# Side-chain changes in a minibinder against a RelE/ParE family toxin

The target, a bacterial type II toxin-antitoxin system toxin of the RelE/ParE family: MTQWKIEFYQSPSGNPVVYDWFLEQEAKVKARFAQIFDLLQDKGTSVGMPYVRPIVNTKLYEIRVEQSTNIYRIFYFAYTGRRFILLHGFQKKTQKTPKKEIELAEKRRKEFLAQETQVQQPNNSKTKKKRKK

The starting minibinder, 64 residues long: MKLTRRQLREFLALMERAFRVLDRRAGTEQAIYGFPVLNFAYRYVKETGRTTPALIRFVEEILQ

Modelled complex:
């Protein structure tokens, strides 16, 4: 079975903010996320509840880890080439996913898609003027 | 933090030492919870050439 790849959203400055968030979690939470990442890599989009669930009216899914009274979530989406793009990680005690967290993840998904279009296109378009660093 | 080629080889080697430490501690909570994270992070570093202060601390704590 061909493995899927886990990728972390990078800010325009290249900071892997979701990866950093993940590494900052307590040991049991980190380990549980890493195990779910392995499951996603191995089984792809066939992974379902209770590990992941779709976010209604979006292209997003959430990875869900419960520890004690806290709920830890990572929003992601499936992208071409068997790539899962992890967009936003956060902790809340409520069972319902707050709208502001969904909105941030959707913003980052659009940013990722824009970056992917620029990387995959030839760079000779006049409407796409970027100075090289 | 982007690593030079030399720094990358050195950091990956450090992570490989951390794997050996956790292997010696098999069955402990440190090993049980550390292996999945270290395995995933090793791939991330190898693929991106990057590390972060949080990952460095995680690796160093294992090695202590």
């Amino acid at each position: 079975m061909t493995q899927w790849k886990i990728e972390f959203y990078q800010s325009p400055s290249g900071n892997p903010v979701v990866y950093d968030w993940f590494l900052e979690q307590e040991a049991k939470v980190k380990a549980r996320f890493a195990q779910i990442f392995d499951l996603l890599q191995d089984k792809g989009t066939s992974v379902g509840m209770p590990y992941v669930r779709p976010i209604v009216n979006t292209k997003l899914y959430e990875i869900r880890v419960e520890q004690s009274t806290n709920i830890y979530r990572i929003f992601y989406f499936a992208y071409t080439g068997r790539r899962f793009i992890l967009l936003h990680g956060f902790q809340k005690k409520t069972q319902k996913t707050p709208k502001k967290e969904i909105e941030l993840a959707e913003k980052r998904r659009k940013e990722f898609l824009a970056q992917e279009t620029q990387v995959q296109q030839p760079n000779n378009s006049k409407t796409k003027k970027k100075r090289k660093k | 933090m982007k690593l030079t080629r030399r720094q990358l080889r050195e950091f990956l080697a450090l992570m490989e030492r951390a794997f050996r430490v956790l292997d010696r501690r098999a069955g402990t909570e440190q090993a049980i919870y550390g292996f999945p994270v270290l395995n995933f992070a090793y791939r991330y570093v190898k693929e991106t050439g990057r590390t972060t202060p949080a990952l460095i601390r995680f690796v160093e704590e294992i090695l202590q």

The site combined helices of the target with a strand carrying I6 and F8 and a loop carrying P16. The binder faced it mainly with helix 2, joined by the following loop and helix 3. Every structure and binding outcome here came from prediction, not measurement. Each step was compared with the template, meaning the best design up to that point.

## 1. P36→R

P36, in binder helix 2, rested against target Q35. With P36→R, predicted binding went down sharply, and proline stayed. The variant could not be placed reliably on the target. A long, charged side chain may not have fitted where the compact proline met the target helix.

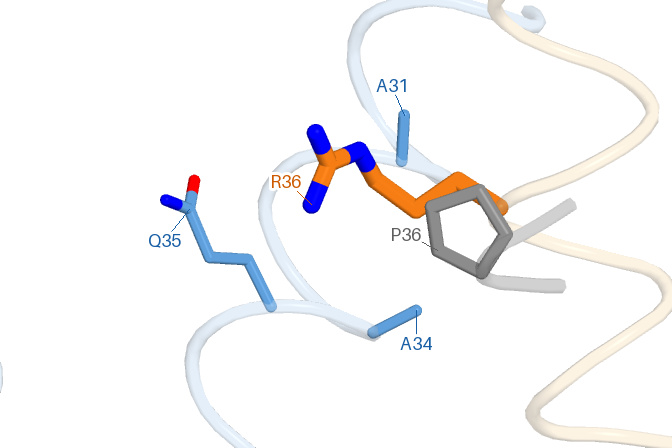
P36→R beside target A31, A34 and Q35, with the old side chain gray, the new one orange and target residues blue. In every panel, a dashed line is a polar contact in that particular model; the text follows the consensus of the predictions, so the two can differ.

## 2. F40→M

F40, in binder helix 2, lay against target I6, F8 and F37. Given F40→M, the binder was expected to bind worse, and the change was dropped. No dependable model of the complex emerged, but flexible methionine plausibly filled this hydrophobic patch less well than a flat ring.

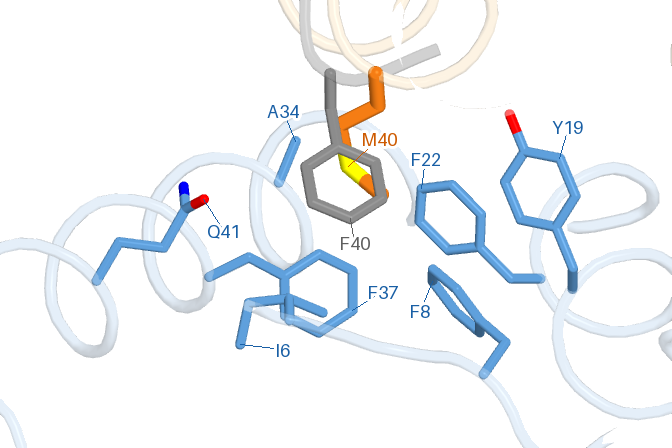
F40→M among target I6, F8, F22 and F37.

## 3. A54→P

A54, early in binder helix 3, touched target L23. The A54→P variant was predicted to bind far more avidly than the template, and replaced it. Proline met target D20, L23 and E24, while binder R43 gained a hydrogen bond to target Q41. Proline is often well tolerated at the start of a helix, and its ring probably added contact surface while stiffening the backbone.

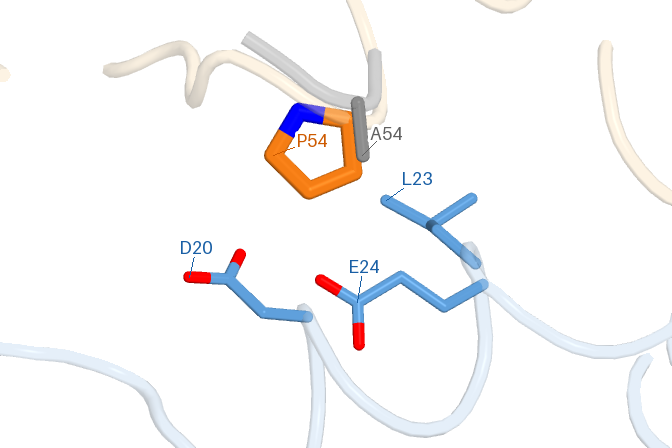
A54→P beside target D20, L23 and E24.

## 4. N39→R

N39, in binder helix 2, had no lasting contact with the target. For modelled binding, N39→R was beneficial, and it was carried forward. Arginine formed a salt bridge with target D38, apparently supplying the reach and positive charge that asparagine lacked.

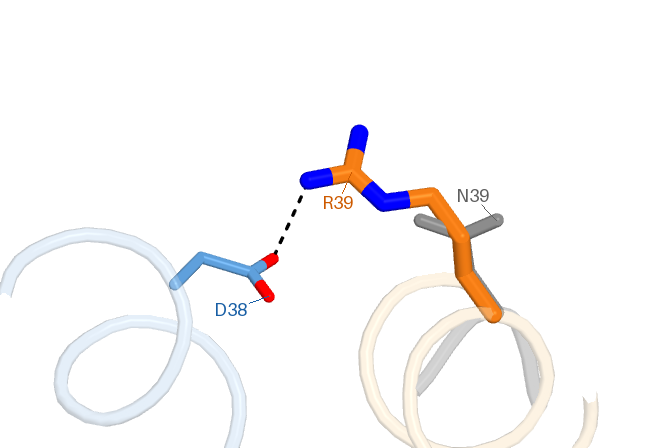
N39→R beside target D38.

## 5. F40→Y

Binder F40 now nestled among target I6, F8, F22 and F37. Introducing F40→Y brought a steep decline in predicted binding, so phenylalanine remained. The variant's position on the target was uncertain. Tyrosine adds only a hydroxyl, which suggested that this nonpolar pocket lacked the room or a hydrogen-bond partner for it.

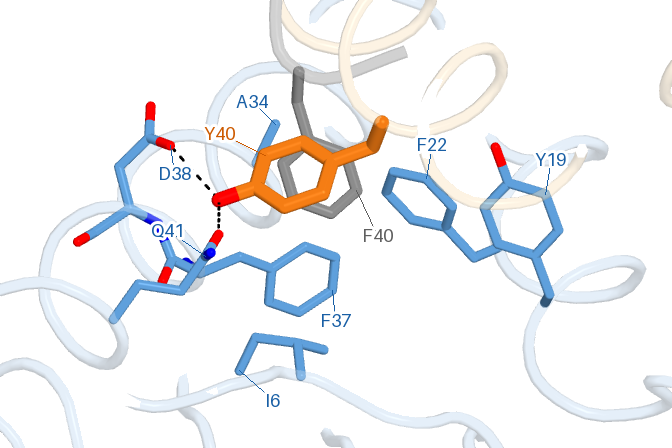
F40→Y among target I6, Y19, F22 and F37.

## 6. Y33→N

Y33, in binder helix 2, covered target A27, K28 and A31. The model suggested that Y33→N made little difference to recognition of the target, and the template stood. Asparagine touched the same residues, so the aromatic ring seemed dispensable.

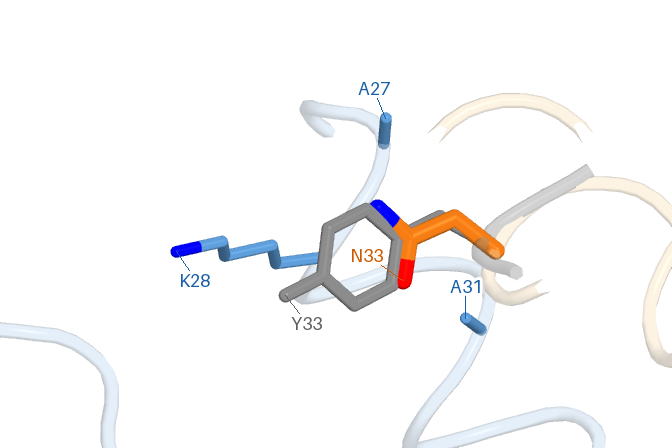
Y33→N beside target A27, K28 and A31.

## 7. F58→A

F58, in binder helix 3, leaned on target K30. Computed binding went down with F58→A, which was not kept. Alanine made no consistent contact, presumably because a methyl group was too short to reach the lysine.

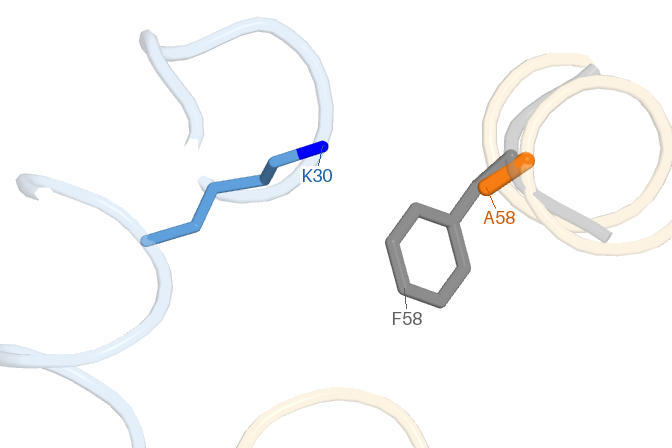
F58→A beside target K30.

## 8. T52→W

T52, in the binder loop before helix 3, touched target P16, Y19 and D20 and hydrogen-bonded to D20. Given T52→W, the binder was expected to bind far worse, so threonine stayed.

Tryptophan still met target P16 and Y19 but lost D20. Elsewhere, binder R39 lost its salt bridge to target D38, binder F40 parted from target F22, and binder P54 from target E24. The bulky ring probably displaced the binder, spreading a local misfit across the interface.

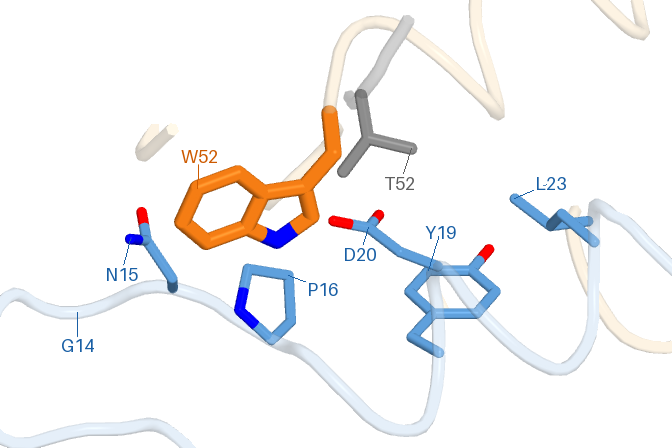
T52→W beside target P16, Y19, D20 and L23.

## 9. Y44→Q

Y44, in binder helix 2, sat against target F8 and Y19. The Y44→Q variant was predicted to bind more avidly and became the template. Glutamine hydrogen-bonded to the backbone of target I6. An amide suits the exposed backbone of a strand, although removing a bulky ring could also have explained the gain.

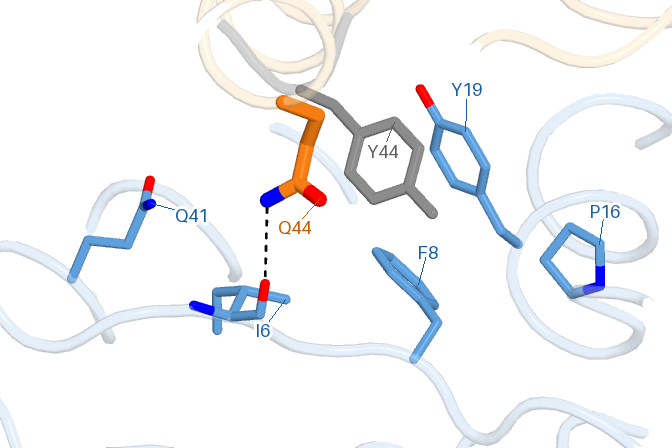
Y44→Q beside target I6, F8 and Y19.

## 10. F58→N

In this template, binder F58 only grazed target K30. For predicted binding, F58→N was essentially inconsequential, and it was not adopted. Asparagine hydrogen-bonded to target K30 and to the backbone of target L23. These polar contacts may have compensated for the ring as alanine could not, though alanine was tested on an earlier template.

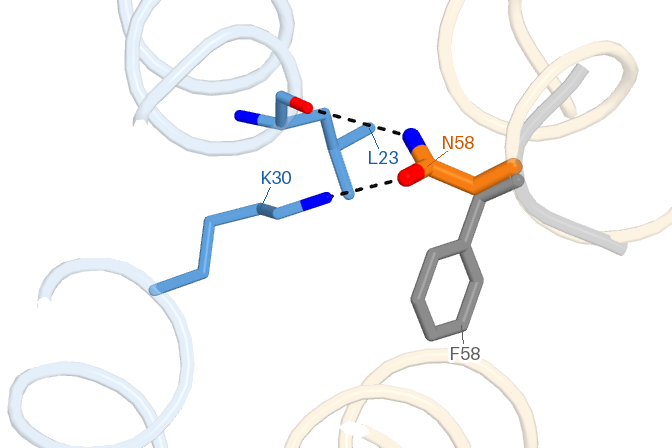
F58→N beside target L23 and K30.

## 11. Y33→N

Y33→N was tried again, now with Q44 in the binder and Y33 still lying over target A27, K28 and A31. Introducing it gave no clear shift in modelled binding, and tyrosine stayed. Asparagine again kept the local contacts. Binder E47 lost its salt bridge to target K5, hinting that this pair contributed little.

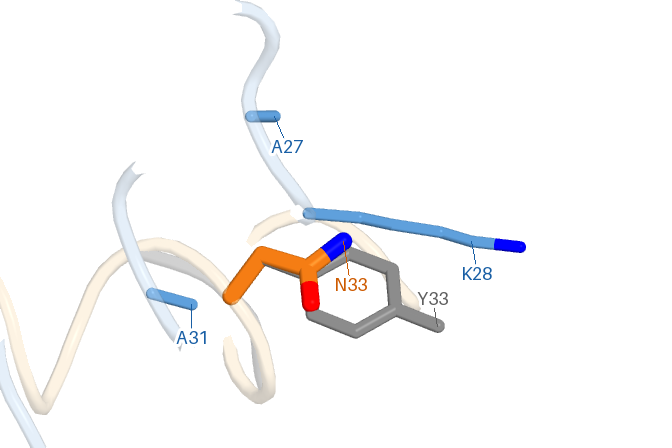
Y33→N with target A27, K28 and A31.

## 12. Q44→V

Binder Q44 held a hydrogen bond to the backbone of target I6. The model suggested that Q44→V left recognition about the same, and glutamine was retained. Valine gave up that bond and rested on target Y19. Since a small nonpolar residue matched glutamine, the gain in step 9 may have owed more to shedding tyrosine's bulk than to the hydrogen bond itself.

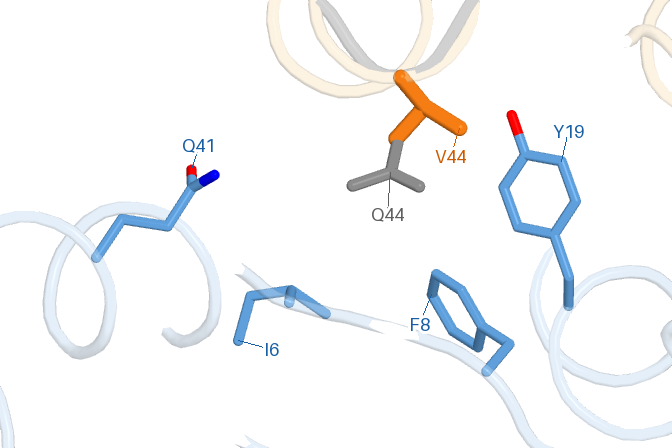
Q44→V beside target I6, F8, Y19 and Q41.

## 13. R43→N

R43, in binder helix 2, made a salt bridge with target D38 and a hydrogen bond to target Q41. With R43→N, predicted binding stayed roughly put, as did the template. Asparagine had no persistent target contact, so the contacts alone did not explain the result. Possibly binder R39, also paired with target D38, made this arginine redundant.

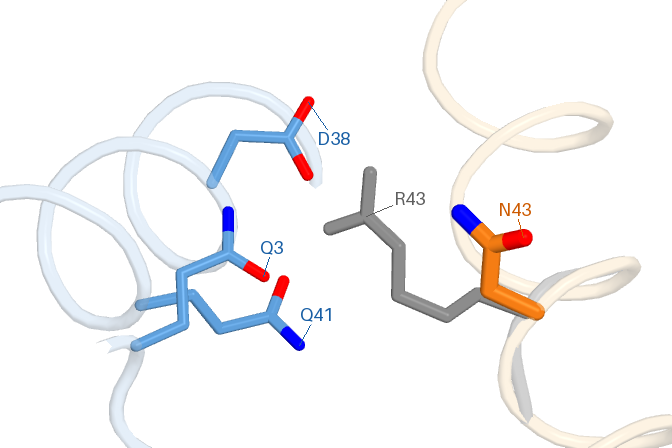
R43→N beside target Q3, D38 and Q41.

## 14. F40→N

Binder F40 was surrounded by target I6, F8, F22, F37 and Q41. Given F40→N, the binder was expected to bind much worse, and the change was rejected. Asparagine merely brushed target F8 and Y19. Binder Q44 picked up contact with target F8, but binder E47 lost its salt bridge to target K5, and binder L55 left target L23. A small polar residue probably left the pocket unfilled and let the binder shift.

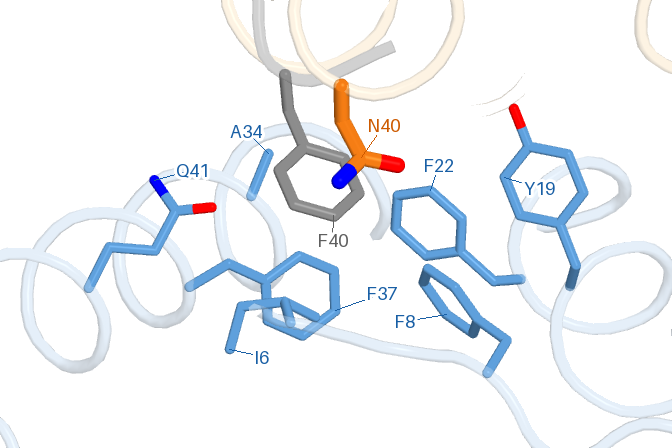
F40→N among target I6, F8, Y19, F22 and F37.

## 15. Y33→D

Binder Y33 still lay across target A27, K28 and A31. The Y33→D variant was predicted to bind about as well as the template, which was kept. Aspartate touched target A27 and K28 but not A31, and both it and binder E29 formed salt bridges with target K28. Such pairs may have gained little here because surface charges are already well satisfied by water.

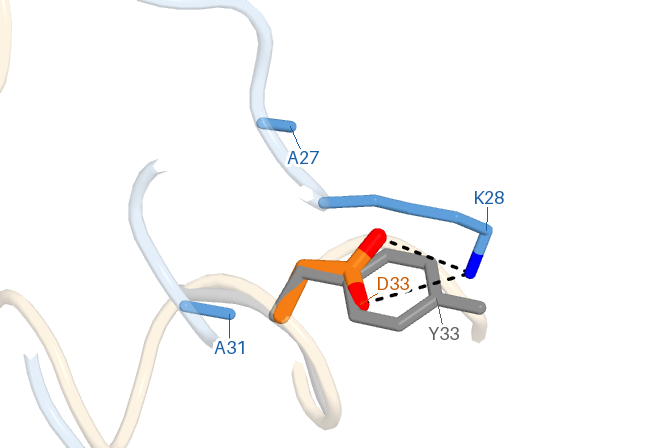
Y33→D beside target A27, K28 and A31.

## 16. E47→R

E47, in binder helix 2, formed a salt bridge with target K5. For computed binding, E47→R was of little consequence, and glutamate remained. Arginine lay along target K5 and hydrogen-bonded to the backbone of target I6. These contacts may have offset the charge reversal, or the salt bridge was worth little, as step 11 had hinted.

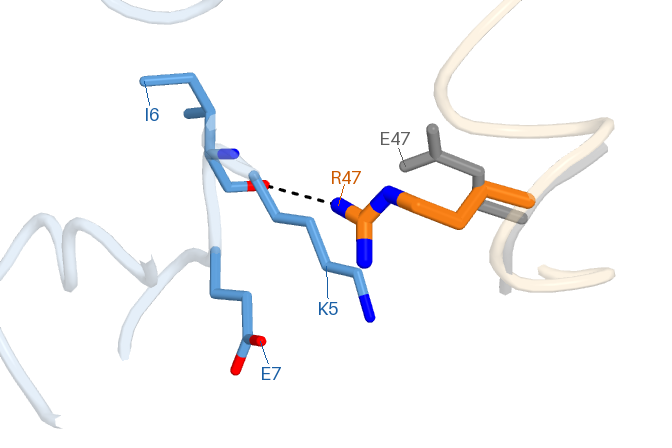
E47→R beside target K5, I6 and E7.

## The resulting design

The best design overall was the template from step 9: MKLTRRQLREFLALMERAFRVLDRRAGTEQAIYGFPVLRFAYRQVKETGRTTPPLIRFVEEILQ

It carried N39→R + Y44→Q + A54→P and was predicted to bind far better than the start, with a confidently modelled interface.

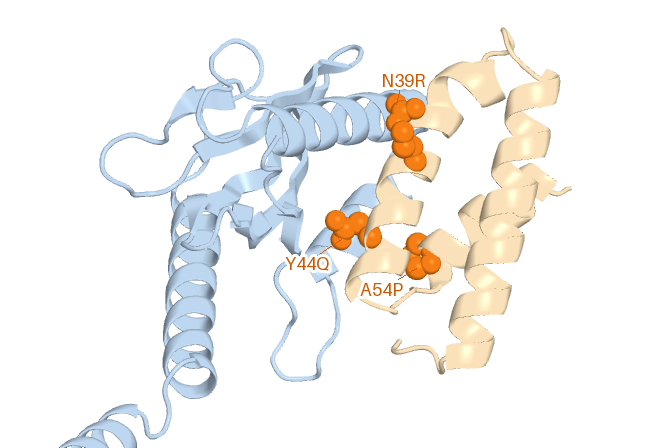
The whole final complex, with the target pale blue, the binder pale orange and the side chains from N39→R + Y44→Q + A54→P as orange spheres.

## What this target wanted from a binder

The predictions favored phenylalanine at binder position 40, seated among target I6, F8, F22 and F37. Methionine there was worse, and tyrosine and asparagine far worse. They also favored compact residues against the target's helices: binder P36 on target Q35, binder T52 hydrogen-bonded to target D20, and binder P54 on target D20, L23 and E24. Arginine at 36 and tryptophan at 52 were strongly disfavored, which argued against bulk at either position.

Around this core, the predictions preferred arginine at binder position 39 to pair with target D38, and glutamine or valine rather than tyrosine at 44. Binder position 58 did best with a side chain able to reach target K30, whether phenylalanine or asparagine, so alanine was one to avoid. Binder positions 33, 43 and 47 tolerated every replacement tried, even as salt bridges came and went: a contact visible in a model did not necessarily add to predicted binding.